The binder covers a surface of the tRNA threonylcarbamoyladenosine biosynthesis protein TsaE where helical segments expose a hydrophobic patch beside an acidic loop. It is a 76-residue minibinder that meets this surface with its first and third helices. All structures and binding effects here are model predictions, and experiments might show otherwise.

Target sequence: MSKYEITTNSSEETQRLSEKLGGLVGAQDVIILEGDLGAGKTTFTKGLAKGLGVKRVVNSPTFNIIKEYKGRLPLYHMDVYRLAESEEDLGFDEYFYGEGITVVEWAHLIEAFLPNEKLQISLFHAGDDTRKIVLEPIGDRYIRLCEELLQDESTSN

Starting binder sequence: MSKEERRRRMRRQARSMHGRMKALGFKNADRVLARLLALADAQNPKAFLKLYTRTYKPVEERERAERIAAGLPPSQ

The predicted pose of the binder on its target:
Amino acid sequence: MSKYEITTNSSEETQRLSEKLGGLVGAQDVIILEGDLGAGKTTFTKGLAKGLGVKRVVNSPTFNIIKEYKGRLPLYHMDVYRLAESEEDLGFDEYFYGEGITVVEWAHLIEAFLPNEKLQISLFHAGDDTRKIVLEPIGDRYIRLCEELLQDESTSN
Amino acid sequence: MSKEERRRRMRRQARSMHGRMKALGFKNADRVLARLLALADAQNPKAFLKLYTRTYKPVEERERAERIAAGLPPSQ
Repeated sequence: MSKYEITTNSSEETQRLSEKLGGLVGAQDVIILEGDLGAGKTTFTKGLAKGLGVKRVVNSPTFNIIKEYKGRLPLYHMDVYRLAESEEDLGFDEYFYGEGITVVEWAHLIEAFLPNEKLQISLFHAGDDTRKIVLEPIGDRYIRLCEELLQDESTSN
Repeated sequence: MSKEERRRRMRRQARSMHGRMKALGFKNADRVLARLLALADAQNPKAFLKLYTRTYKPVEERERAERIAAGLPPSQ
């Protein structure tokens, strides 16, 4: 339904976009992050964390499915790719409906457990250092979030 | 969400995987579906996710390999 497409021409532009988003997100926001290897998921996540005021280095989870970072709000970074090897008893609702914001990679593995409303962000290569970033808000909260993120470049006004 | 809604979502997720497996020629597609549905109906999300994840990986790899062999973009 609603869908926003943004082109960035450098990793710095991608990081600035996600940093702005990090300043706008609130408790219980859920972001689905998709993209091929090298498409900029790490750059995006680092920017988001920076916008949340996270001071610690943000890394891919190595042996935990869920990593928590402290910022303006808790940031829960879920990478569920290794779920089959995990013996952890995962309570997804405690994160989705908790005190922080959740970013989920490989979300298709847990599709049945995701909230109905969420922000889906897909990153695609578009040549050289150019990326296409597709934002798909599902739910009124996320439509407004996208509008705030993209408004005001209003310098156009 | 309620247990009944989660069961329905798990079954839907399982059927979607089944369609992908059939399209790719996986001979065990029907058997995997039956096991996933049984786990969903038993309200066993941990076992469901473990089986689903193990099934998902080779399916996704074959889909990617077929796109590459056909000269198509990696994903949309």

Each mutant is made from and compared with the baseline, the best design so far, which is initially the starting binder.

Tyr52Met replaces a third-helix ring that rests on target Leu109. With it in place, the binder is predicted to bind worse. The model cannot place the mutant reliably, but a flexible chain may cover the leucine less well than a flat ring.

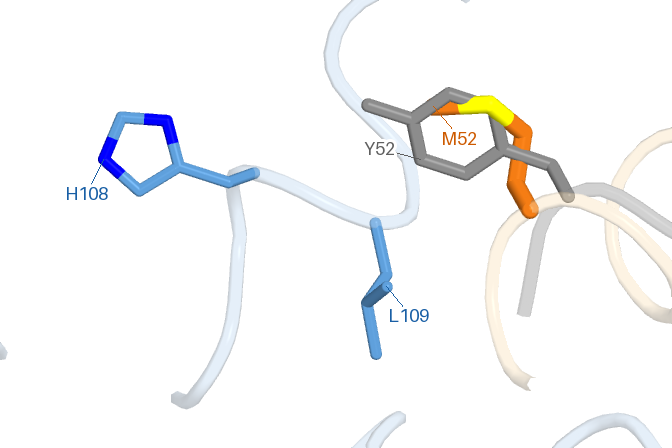
Tyr52Met is shown with the old side chain in gray, the new one in orange, and target His108 and Leu109 in blue. Throughout, dashed lines are the polar contacts of just the one model drawn; some don't hold up in repeat predictions, and the text doesn't count them.

Leu49Met alters a third-helix residue nestled among target Leu83, Ile110 and Phe113. Once it is introduced, the binder is expected to bind far more loosely. No dependable arrangement emerges, and this hydrophobic cluster may prefer leucine's compact, branched shape.

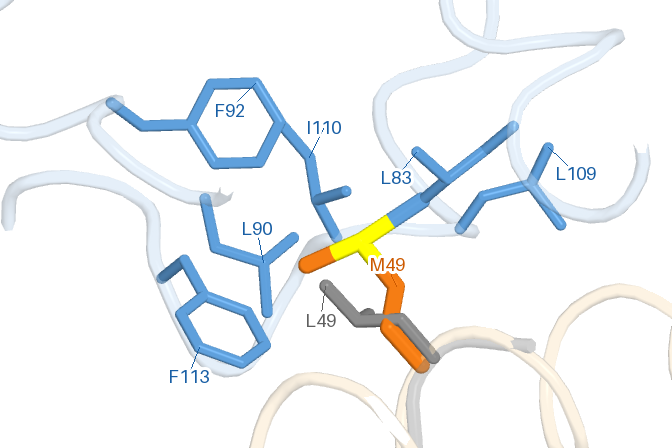
Leu49Met is shown with target Leu83, Leu90, Phe92, Leu109, Ile110 and Phe113.

Tyr56Met removes a third-helix ring that lies against target Trp106, His108 and Leu109. The predicted outcome for engagement of the target is a large loss. The new contacts are uncertain, but methionine probably cannot offer those rings an equally broad face.

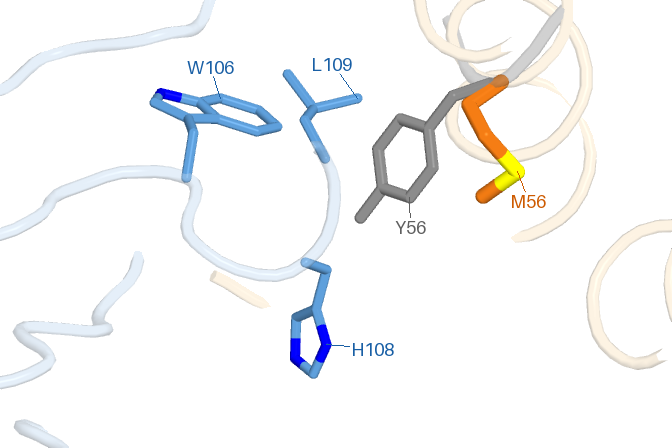
Tyr56Met is overlaid on the baseline pose beside target Trp106, His108 and Leu109.

Met1Tyr+Lys57Gln changes the N-terminal residue, which grazes target Asp93, Ala112 and Leu114, and a third-helix lysine that leans on target Tyr81 and hydrogen-bonds to its backbone. The computed effect on binding is strongly unfavorable. The bound geometry is unresolved, and neither mutation can be blamed alone.

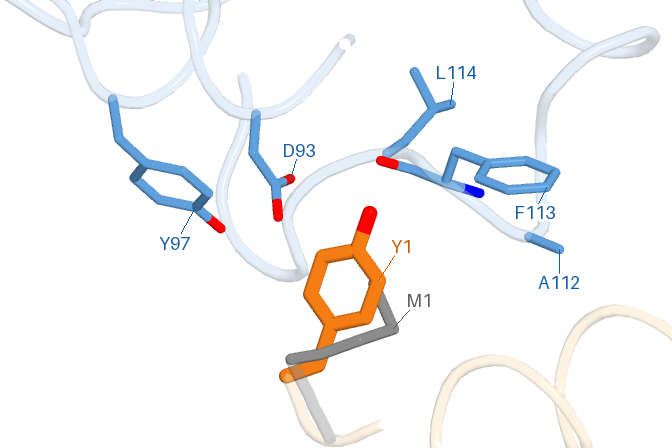
Met1Tyr is overlaid on the baseline pose beside target Asp93, Tyr97, Ala112, Phe113 and Leu114.

Arg9His+Leu49Met again alters the leucine in the hydrophobic cluster, along with a first-helix arginine that touches target Ala112 and hydrogen-bonds to Asn116 and the Leu114 backbone. With both in place, predicted binding is far worse. The model settles on no clear complex. Leu49Met is already costly alone, so the histidine's share is unknown.

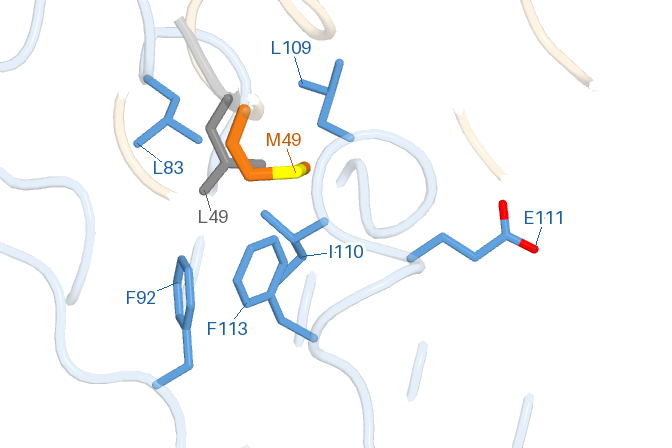
Leu49Met is overlaid on the baseline pose among target Leu83, Phe92, Leu109, Ile110, Glu111 and Phe113.

Arg9Tyr+Met10Leu replaces the same hydrogen-bonding arginine and its neighbor, which sits against target Phe113. The resulting binder is expected to hold the target much more loosely. Its placement is uncertain, and lost hydrogen bonds, a poorer fit to the ring, or both could be responsible.

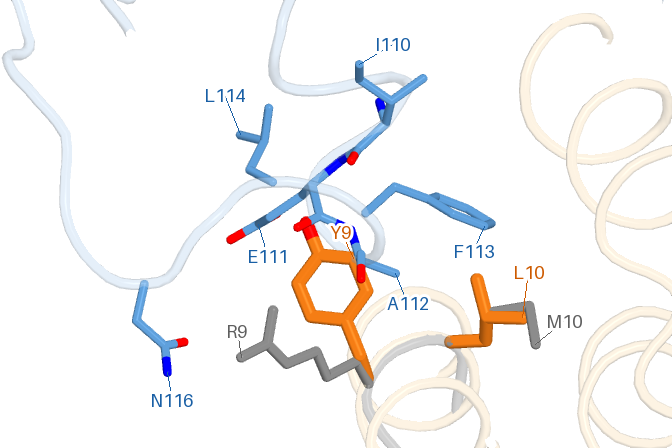
Arg9Tyr+Met10Leu is overlaid on the baseline pose beside target Ile110 through Leu114 and Asn116.

Arg54Glu reverses the charge of a third-helix residue that only brushes target Ala84. The modelled outcome is a large loss in binding. No trustworthy contacts are available, but the new carboxylate may be repelled by the target's acidic Glu87, Glu88 and Asp89.

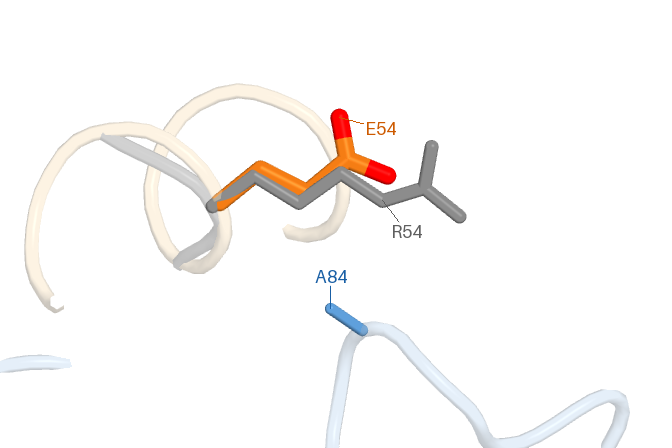
Arg54Glu is overlaid on the baseline pose near target Ala84.

Arg6Leu shortens a first-helix side chain lying along target Phe113. The prediction for binding is strongly unfavorable. The mutant has no well-defined position, and leucine may lack the reach or positive charge that suits an aromatic ring on an acidic surface.

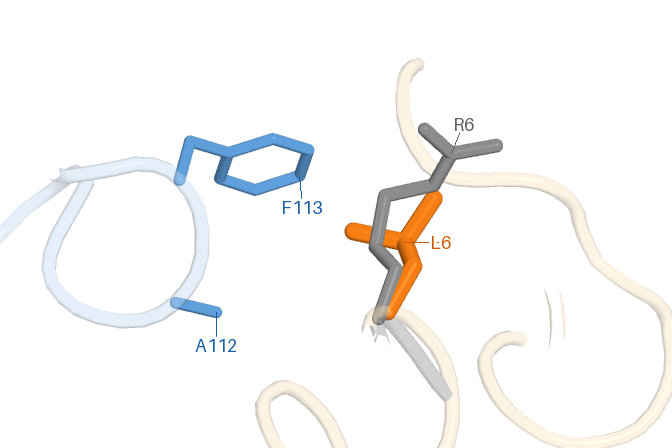
Arg6Leu is overlaid on the baseline pose beside target Ala112 and Phe113.

Arg54Phe substitutes a neutral ring for the arginine that skims target Ala84. With this change, the binder is predicted to bind worse. The geometry is again unreliable, but the loss is smaller than with glutamate, which suggests that positive charge helps here at a distance.

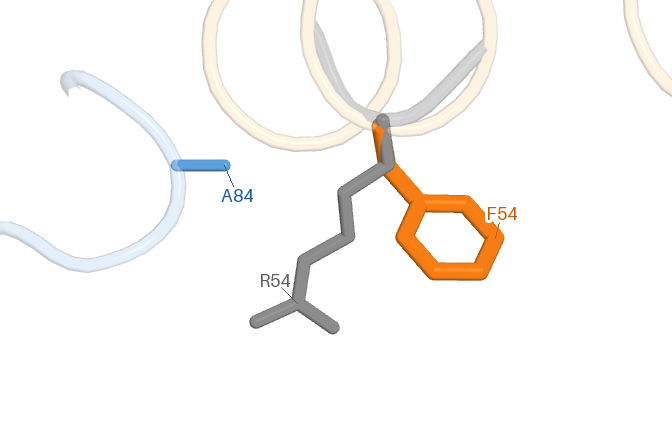
Arg54Phe is overlaid on the baseline pose near target Ala84.

Arg9Phe changes only the arginine that reaches target Ala112, Leu114 and Asn116. Once it is made, modelled binding is far looser. Although the new contacts cannot be assigned, phenylalanine cannot donate the arginine's hydrogen bonds, which probably contributes.

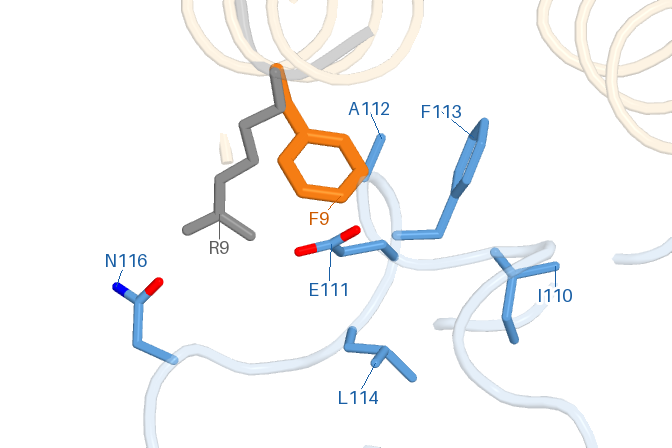
Arg9Phe is overlaid on the baseline pose beside target Ile110 through Leu114 and Asn116.

Lys57His exchanges the lysine that contacts target Tyr81 and bonds to its backbone. The predicted outcome for binding is a large improvement, and this mutant becomes the baseline. Histidine keeps both interactions, so the contacts alone do not explain the gain. A shorter, stiffer side chain may make them at less cost in flexibility.

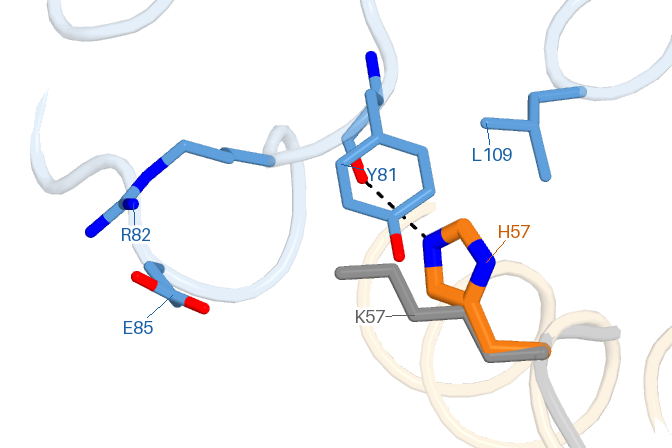
Lys57His is shown with target Tyr81, Arg82, Glu85 and Leu109.

Glu60His alters a residue one turn further along the third helix, with no persistent target contact. The computed effect on binding is favorable, and the mutation joins the baseline. The histidine settles against target Trp106, while binder Arg64 loses its salt bridge to target Asp36. Ring packing, perhaps aided by removal of a negative charge, appears to outweigh that loss.

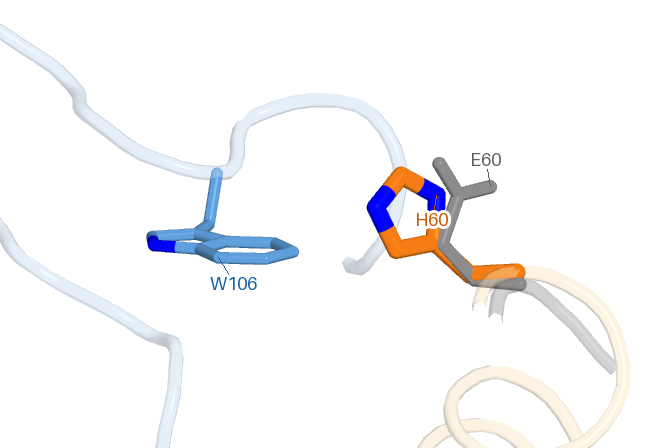
Glu60His is shown with target Trp106.

Lys46Gln+Leu49Met changes a third-helix lysine that now touches target Glu87, bonds to its backbone and pairs with Asp89, together with the leucine whose target cluster now includes Phe92. With both in place, binding is predicted to be worse. Glutamine touches target Asp89 without a salt bridge and bonds to the Leu90 backbone, while methionine misses target Ile110. Binder Gln13 also loses its bond to the target Glu111 backbone. Either mutation could contribute.

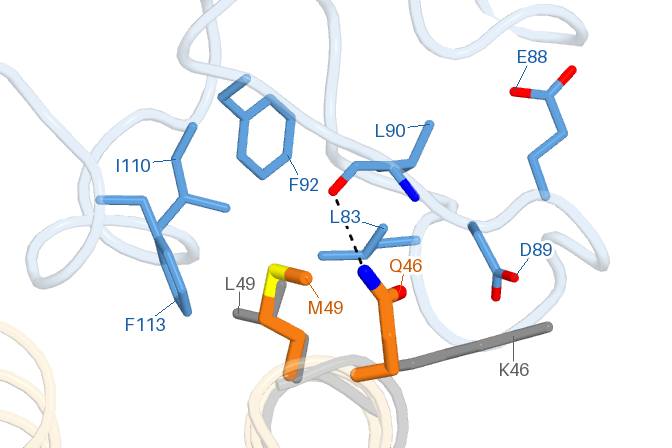
Lys46Gln+Leu49Met is shown with target Leu83, Glu88, Asp89, Leu90, Phe92, Ile110 and Phe113.

Lys46Glu reverses the charge that engages target Glu87 and Asp89. The binder is then expected to bind more loosely. Glutamate touches only target Leu90, binder Leu49 trades target Phe92 for Leu90, and binder Gln13 again loses its bond to target Glu111. Both replacements of this lysine fit the idea that the acidic loop prefers a cation.

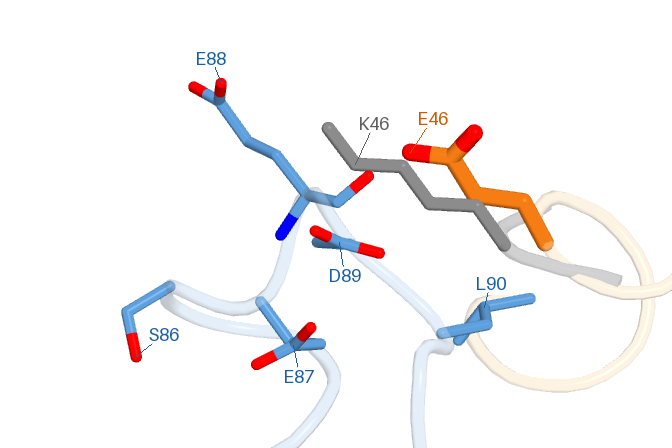
Lys46Glu is shown with target Ser86 through Leu90.

Glu61Asp shortens a third-helix acid that makes no lasting contact with the target. The predicted outcome is essentially no change in binding, so the baseline stands. Aspartate likewise stays clear of the target. The salt bridge from binder Arg64 to target Asp36 returns, apparently adding little.

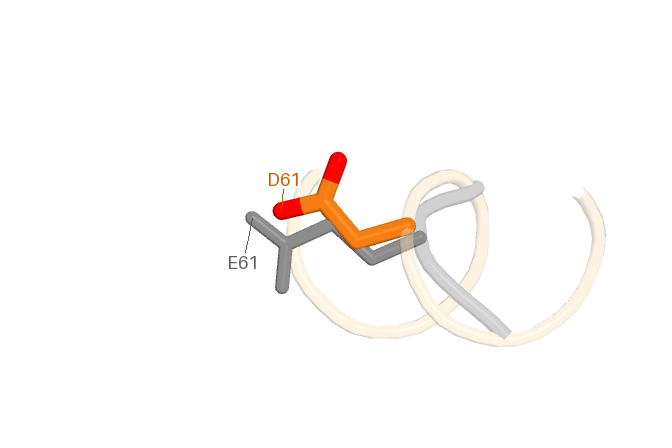
Glu61Asp is shown with no target residue near enough to draw.

Arg12Ala+Met17Leu changes first-helix residues that both lack stable target contacts. The computed effect on binding is favorable, and the pair is carried forward. Neither new side chain engages the target, although binder His57 now also touches target Leu109. An indirect effect on helix stability or seating is plausible, but cannot be assigned to either mutation.

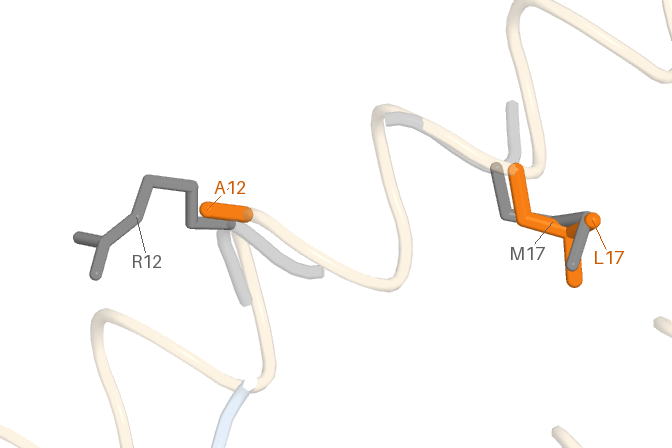
Arg12Ala+Met17Leu is shown with no target residue near enough to draw.

The best design overall carries Arg12Ala+Met17Leu+Lys57His+Glu60His. It is predicted to bind far better than the starting binder, and its interface is modelled with confidence.

Final sequence: MSKEERRRRMRAQARSLHGRMKALGFKNADRVLARLLALADAQNPKAFLKLYTRTYHPVHERERAERIAAGLPPSQ

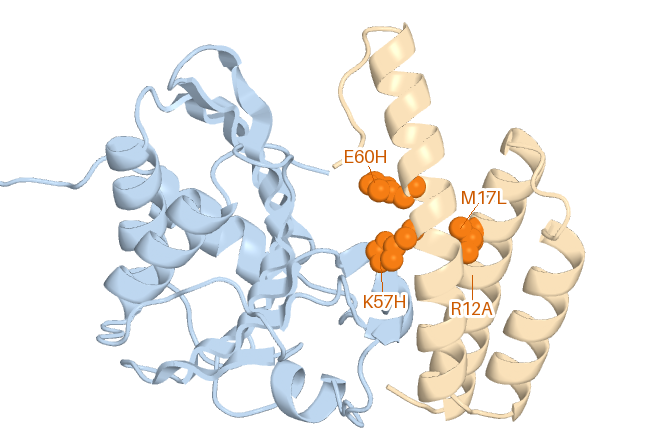
The final complex is shown with the target in pale blue, the binder in pale orange and the mutated side chains as orange spheres.

The predictions favor a binder that fills the target's hydrophobic patch with Leu49 and covers target His108 and Leu109 with the rings of Tyr52 and Tyr56. They favor histidines at binder positions 57 and 60, which extend the interface over target Tyr81 and Trp106. In the first helix, they favor Arg6 against target Phe113 and Arg9 as a hydrogen-bond donor, with Ala12 and Leu17 together away from the interface. Positive charge at binder Lys46 and Arg54 appears to suit the acidic loop. The predictions argue against methionine at binder positions 49, 52 and 56, against hydrophobic replacements for Arg6, Arg9 and Arg54, and against acids at positions 46 and 54.